Scientist: This site poses a mixed chemical problem. It has several acids, a few broad tryptophans, and loop stretches that offer mostly backbone to bond with. A binder needs positive charge, flat contacts and close-fitting small groups, each in the right place. The target is a serine/threonine protein kinase from Streptomyces, possibly only one domain of it.

Target: MRKSILAAAFAVTATAALTAPAGAVAPSSPVSAHVTPSVSAAARPSGTVPLSFSFIYRLDSSEWTQNAGRTSLTLNSCTSGSGRPFVVTLWEDGWTGDTNHGARTLTCKRGSSAVWKAPNKGDYYLSFTKGDDGDKIAGTASRTTP

Starting antibody, HC then LC: VH: QVQLVQSGAEVKKPGSSVKVSCKASGGSISSYPISWVRQAPGQGLEWMGWIYVYNGNTNYAQKFQGRVIITADESSNTAYMELNSLKSEDTAVYYCAKEDRDDYYSGGRLYTRYSVIWGQGTMVTVSS VL: DIVLTQTPLSLPVSLGDQASISCRSSQSLLNDLGENRLHWYLQKPGQSPKLLIYKGSNRASGVPDRFSGSGSGTDFTLKISRVEAEDLGVYFCSQKLRQIPITFGAGTKLELK

In silico complex, binder last:
Amino acid sequence: MRKSILAAAFAVTATAALTAPAGAVAPSSPVSAHVTPSVSAAARPSGTVPLSFSFIYRLDSSEWTQNAGRTSLTLNSCTSGSGRPFVVTLWEDGWTGDTNHGARTLTCKRGSSAVWKAPNKGDYYLSFTKGDDGDKIAGTASRTTP
Amino acid sequence: QVQLVQSGAEVKKPGSSVKVSCKASGGSISSYPISWVRQAPGQGLEWMGWIYVYNGNTNYAQKFQGRVIITADESSNTAYMELNSLKSEDTAVYYCAKEDRDDYYSGGRLYTRYSVIWGQGTMVTVSS
Amino acid sequence: DIVLTQTPLSLPVSLGDQASISCRSSQSLLNDLGENRLHWYLQKPGQSPKLLIYKGSNRASGVPDRFSGSGSGTDFTLKISRVEAEDLGVYFCSQKLRQIPITFGAGTKLELK
């Protein structure tokens, strides 16, 4: 039996320490997101970017740079064994600390969406979380930035 | 431009607590996180934690978890760091620091200027 | 935690000398955007630190062009092309990666011979 390696790529902290011990501490890990290449997606600070997600209790996305303004995440697909909702938080990566721009609860269902108002041009990332009940949430989404 | 002014020096006995204030002017303490960093005499800098005043979230360095409480009062534009159960090794200058950003136009383009503003420091001496 | 190792810890100079200070990180400081999250501060005697260089190589506002930062990933260098009296003090490197505790190097004291 392999020891629940299921989170190898996702057990970004495995430390479900749940409570990042030194504040928002988790080793920086790339998100298991597929960004479907558009024309020069990395050179576009604005627009819509596809991504995929799969997590048991926590997943952090890759960072991106964006302008200030409306920022949204819309689910295109989502599967969950329990039907439990999950939380997505928009974070800004700052110099004196990370800035939490709000948590949003999503139903695991096509069309479910979260919207934020990003106050600054800066570097941002998403954190996906739910209770650690062993259920895996997986899906695809579109992230839209100004 | 944001400025940070800290409370005055304190002398404390082991086992007591200290609460250092950090008042901002020229900008809101809510816009970016405020970090607390200390420097023991002749030593380097040690990060203690930060607060994002907008939503009250805090993060503490593991070494200080359980002893440090970082808070803020938005109405007075002031952040606070309280350190409990003081020991002689807590003798240090305590700093608050805040990121600041400034947008400006040049040649029709929008630019962002980045800085980190530090308070003047507060000496806390812990001695028997 | 990410350990930052500065060398040398003390750097005696004469005014007009070129100075070079190294900072090595126990982990890569590149973020997902290819930015080096390594910063340099100067702390003059009796003062609080001041930002000199951010993200490896960008001079902060008001910092003279005799200061330059270079390096990537784990190895970084701060250079001063011609040391002036106002440059004396302690230089710290610092890192801020997302979700990781902020840490500082032990400092390099730039002082007159």

Colleague: Residues are numbered straight along each chain. Nothing here is measured: the structures are computed, and each effect comes from comparing a structure prediction model's scores for the interface. Whether any version really binds is unknown.

Scientist: Round 1 is HC P33->L, in CDR1. Would the binder hold onto the target more firmly?

Colleague: No, less firmly, by prediction, so the starting antibody stays the working design. P33 bonds through its backbone to the target's T96 and sits against G97. With leucine, the model settles on no clear arrangement, so the new contacts can't be read. The bulkier side chain may crowd that spot.

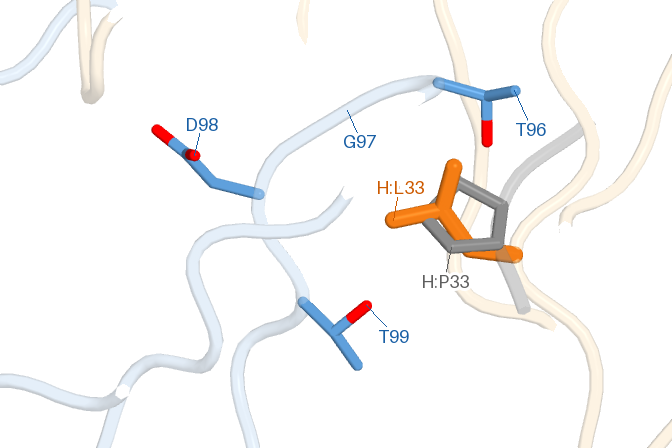
HC P33->L, with the old side chain in gray, the new one in orange and the target's T96, G97, D98 and T99 in blue. Here and below, any dashes link polar atoms that lie close in one sampled model; a bond that most other predictions lack is treated as absent in the text.

Scientist: Round 2 joins HC Y52->K + HC E99->V + LC Y54->D. Does binding get better or worse?

Colleague: Much worse, most likely, and none is kept. In the working design, HC Y52 lies on the target's T99, while HC E99 and LC Y54 both touch W95, with E99 also bonding to its backbone. The variant's own contacts are too uncertain to read. Losing two aromatic rings and an acid may all hurt, but the round can't separate them.

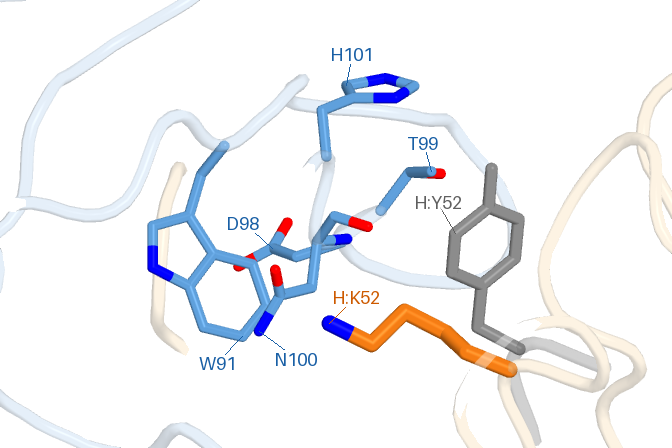
HC Y52->K, laid onto the earlier design's pose, near the target's W91, D98, T99, N100 and H101.

Scientist: Round 3 is HC S35->H, also in CDR1. What's the binding verdict?

Colleague: Strongly unfavorable: much weaker predicted binding, so serine stays. S35 touches the target's T96 and its side chain bonds to that residue's backbone. Histidine leaves no trustworthy pose, perhaps because it is much larger than serine.

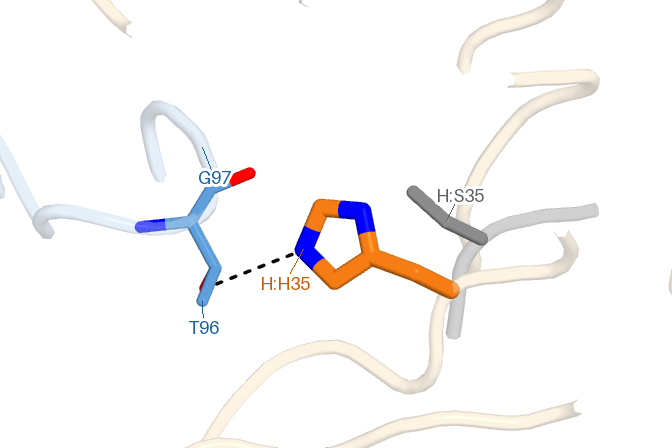
HC S35->H beside the target's T96 and G97.

Scientist: Round 4 returns to the first position with HC P33->A. Would this one hold more firmly?

Colleague: Yes, more firmly, the model predicts, and A33 enters the working design. Alanine keeps both the backbone bond to the target's T96 and the contact with G97. Elsewhere, LC R37 loses its salt bridge with D123. The listed contacts therefore don't explain the gain, though a small side chain plainly fits here.

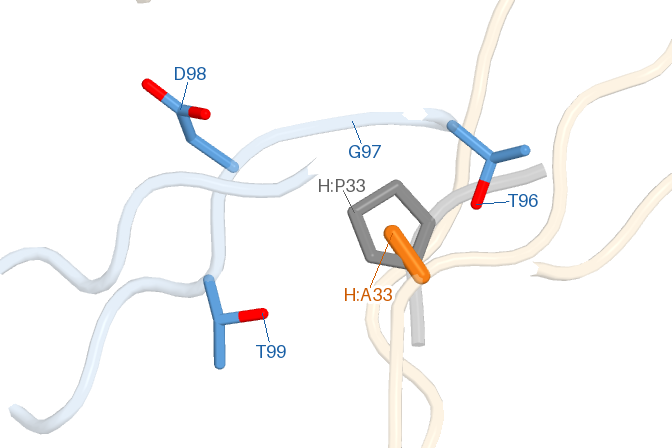
HC P33->A beside the target's T96, G97, D98 and T99.

Scientist: Round 5 pairs LC D32->Y + LC L33->N, neighbors in CDR1. Better or worse?

Colleague: Worse, most likely, and the working design is unchanged. D32 touches the target's S62 and bonds to the backbone of E63; Y32 touches S61 and S62 but loses that bond. L33 rests on E63 and D123, whereas N33 keeps only E63. The lost bond and the smaller contact probably both matter, in unknown shares.

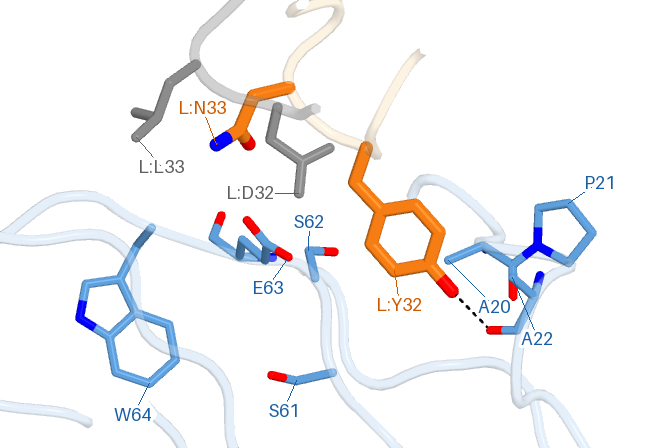
LC D32->Y + LC L33->N near the target's A20, P21, A22, S61, S62, E63 and W64.

Scientist: Round 6 combines HC S31->T + HC Y54->G + LC I100->E, in HC CDR1, HC CDR2 and LC CDR3. What's the verdict?

Colleague: Very favorable: much stronger predicted binding, and all three mutations are carried forward. Yet the contacts hardly show why. Residue 31 only grazes the target's N120 before, and N120 and T99 after. Positions 54 and 100 have no steady contact either way, and HC Y52 even loses H101. The gain belongs to the trio, not to any one member.

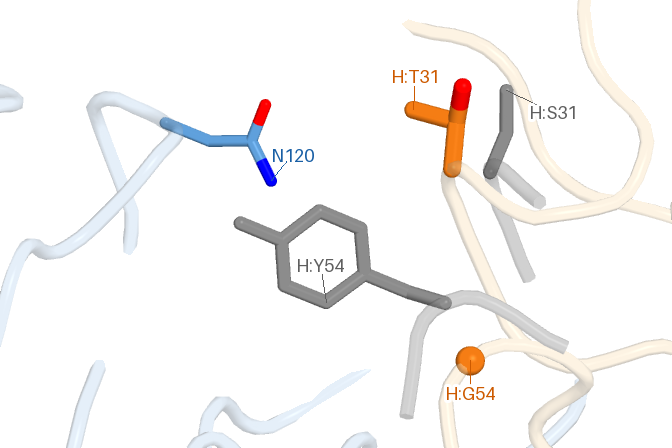
HC S31->T and HC Y54->G near the target's N120.

Scientist: Round 7 is HC Y52->L + HC R101->L + LC L38->M. Would the binder hold on more firmly?

Colleague: No, far less firmly, by prediction, and the working design stands. HC Y52 had covered the target's T99 and N100; L52 has no steady contact. HC R101 had a salt bridge with E92 and bonds to the backbone of D93 and K121; L101 instead meets Y57 and D132 in a different pose. LC residue 38 goes from grazing W95 to nothing steady. An uncharged leucine can't replace arginine's salt bridge, a likely part of the loss.

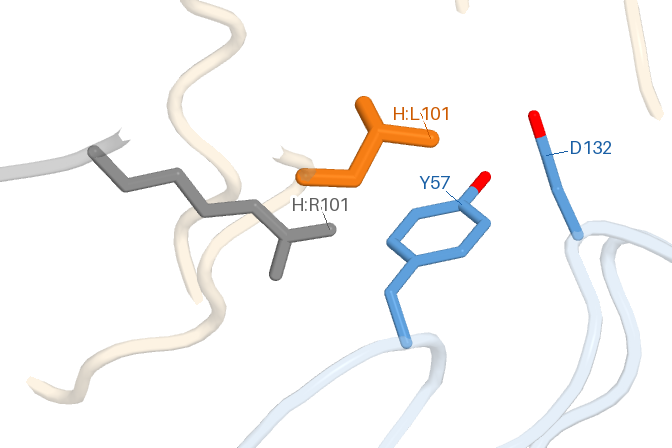
HC R101->L, with the old binder laid onto the new pose, near the target's Y57 and D132.

Scientist: Round 8 puts in two acids, HC N57->D + HC L110->D, in CDR2 and CDR3. Better or worse?

Colleague: Better, most likely, and both join the working design. D57 touches the target's N100 more lightly than N57 did, and D110 gives up L110's contact with K121. In exchange, HC D103 now meets K121, HC W50 bonds to the backbone of D98, and HC Y52 regains H101. Added negative charge may suit the region around the positive K121, but the pair can't be split.

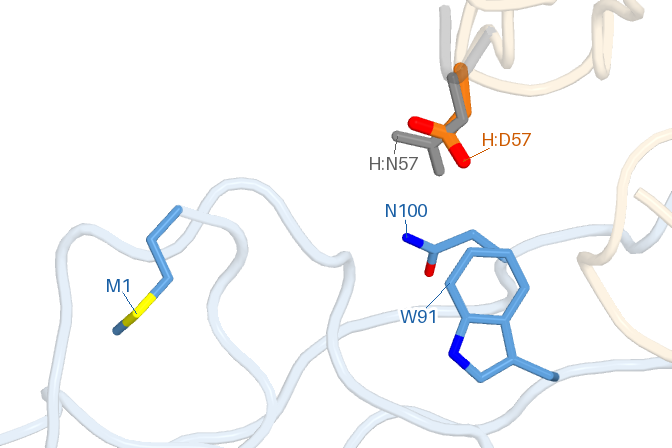
HC N57->D near the target's M1, W91 and N100.

Scientist: Round 9 is LC L33->I + LC K96->Q. What's the verdict?

Colleague: Clearly unfavorable: much weaker predicted binding, so neither is kept. K96, in CDR3, forms salt bridges with the target's D93 and D98 and also covers W95. Q96 ends up beside D133 in a shifted pose, and I33 moves from E63, W64 and D123 to I56. Neutral glutamine can't form those salt bridges, which probably accounts for some of the drop.

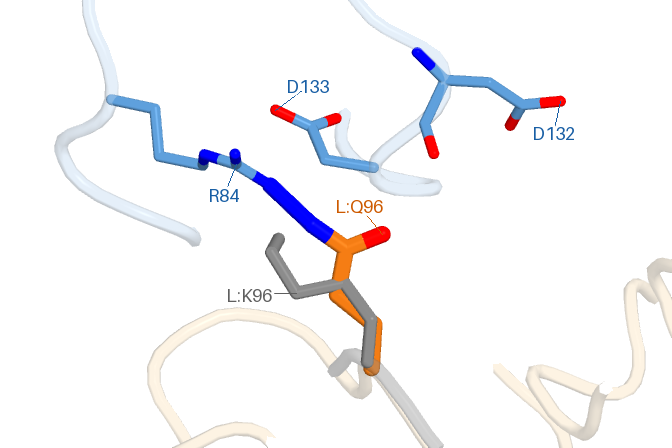
LC K96->Q, with the old binder laid onto the new pose, near the target's R84, D132 and D133.

Scientist: Round 10 tries HC S35->T + LC L33->I + LC S94->N. Would that hold more firmly?

Colleague: No, less firmly, by prediction, and the working design stays put. I33 keeps L33's contacts with the target's E63, W64 and D123, and N94 gains a hydrogen bond to W95. T35 still touches T96 but loses the bond to its backbone, which is a plausible cause, though not an isolated one.

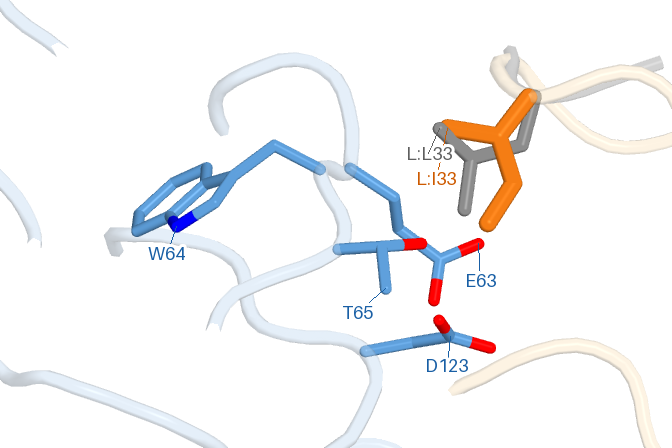
LC L33->I near the target's E63, W64, T65 and D123.

Scientist: Round 11 is HC A33->V + LC R98->F. Better or worse?

Colleague: Much worse, most likely, and both are dropped. A33 has its backbone bond to the target's T96, while LC R98, in CDR3, bonds to the backbone of S61 and lies on E63 and Y125. The variant has no dependable pose. Valine may be too bulky at 33, and phenylalanine lacks arginine's charge; either could contribute.

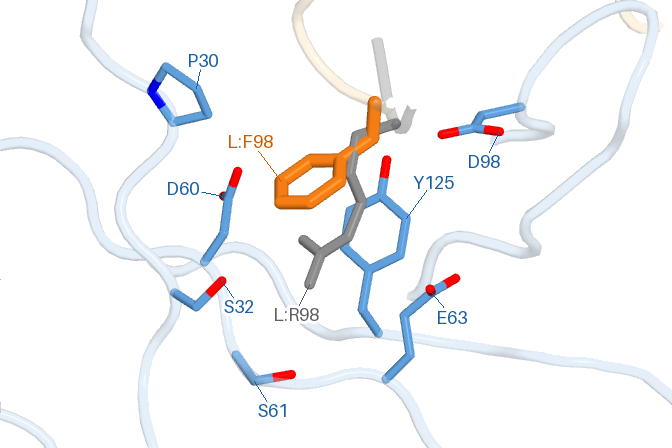
LC R98->F, laid onto the earlier design's pose, near the target's P30, S32, D60, S61, E63, D98 and Y125.

Scientist: Round 12 pairs HC V53->A + LC E35->N, in CDR2 and CDR1. What's the verdict?

Colleague: Favorable: stronger predicted binding, and both are carried forward. HC residue 53 has no steady contact before or after. LC E35 sits near the target's D123, acid against acid, while N35 only grazes it. Easing that repulsion is a reasonable explanation, though the round doesn't isolate it, and LC N31 loses its bond to E63.

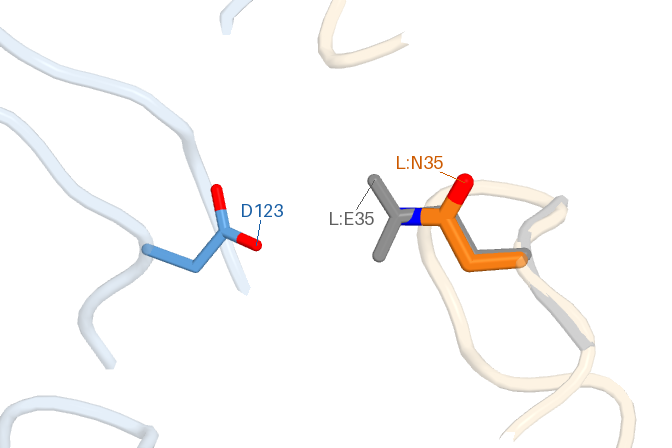
LC E35->N, with the old binder laid onto the new pose, near the target's D123.

Scientist: Round 13 is HC G107->Q, in CDR3. Would the binder hold more firmly?

Colleague: No, about as firmly as before, by prediction, so glycine stays. Neither residue makes steady contact with the target, which fits the lack of change.

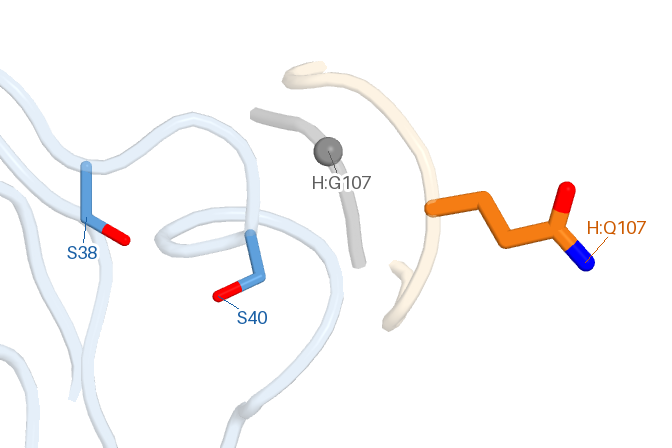
HC G107->Q near the target's S38 and S40.

Scientist: Round 14 is HC Y105->W + LC R98->Y. Better or worse?

Colleague: Worse, most likely, and neither is kept. W105 merely grazes the target's N67 and K121. Y98 still touches E63 but loses R98's salt bridge with it, the bond to the backbone of S61 and the contact with Y125. LC N31 regains a bond to E63. The missing positive charge is a likely factor.

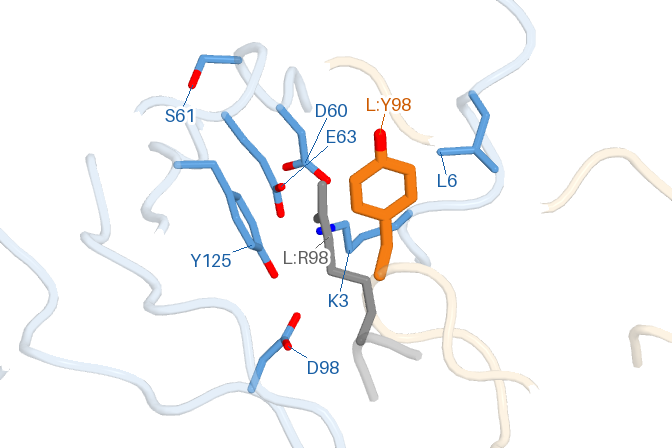
LC R98->Y near the target's K3, L6, D60, S61, E63, D98 and Y125.

Scientist: Which version comes out on top?

Colleague: The one from round 12, predicted to bind far better than the start. It carries HC S31->T, P33->A, V53->A, Y54->G, N57->D and L110->D, plus LC E35->N and I100->E.

Final design, HC then LC: VH: QVQLVQSGAEVKKPGSSVKVSCKASGGSISTYAISWVRQAPGQGLEWMGWIYAGNGDTNYAQKFQGRVIITADESSNTAYMELNSLKSEDTAVYYCAKEDRDDYYSGGRDYTRYSVIWGQGTMVTVSS VL: DIVLTQTPLSLPVSLGDQASISCRSSQSLLNDLGNNRLHWYLQKPGQSPKLLIYKGSNRASGVPDRFSGSGSGTDFTLKISRVEAEDLGVYFCSQKLRQEPITFGAGTKLELK

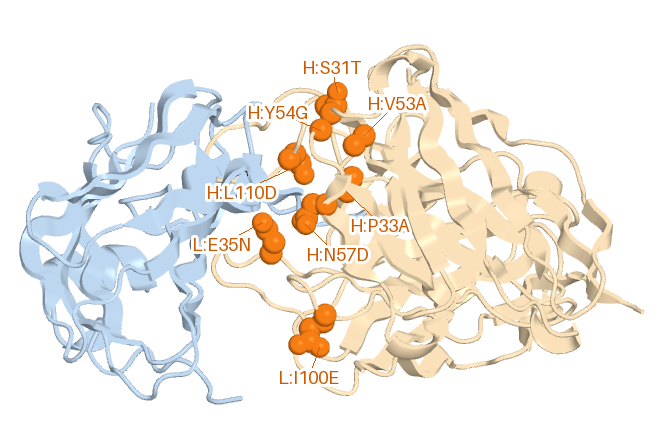
The whole final complex, with the target in pale blue, the binder in pale orange and the side chains that differ from the start as orange spheres.

Scientist: So what does this target want from a binder?

Colleague: The predictions favor positive side chains facing its acids: HC R101 toward E92, LC K96 toward D93 and D98, and LC R98 toward E63. Every neutral replacement there came out worse, though always alongside other mutations. At LC 35, near D123, they favor avoiding an acid, again from a paired result.

Beside T96 and G97, small is favored. At HC 33, alanine beats proline, leucine does worse, and valine sat in a losing pair. HC S35 looks best left alone: histidine fails by itself, and threonine loses the bond in a losing trio. HC Y52 seems worth keeping as an aromatic over T99, since lysine and leucine both appear in heavy losses. LC L33 is less clear, because isoleucine can keep its contacts.

Some gains, above all round 6, came from groups whose contacts don't explain them. Those are worth testing one mutation at a time.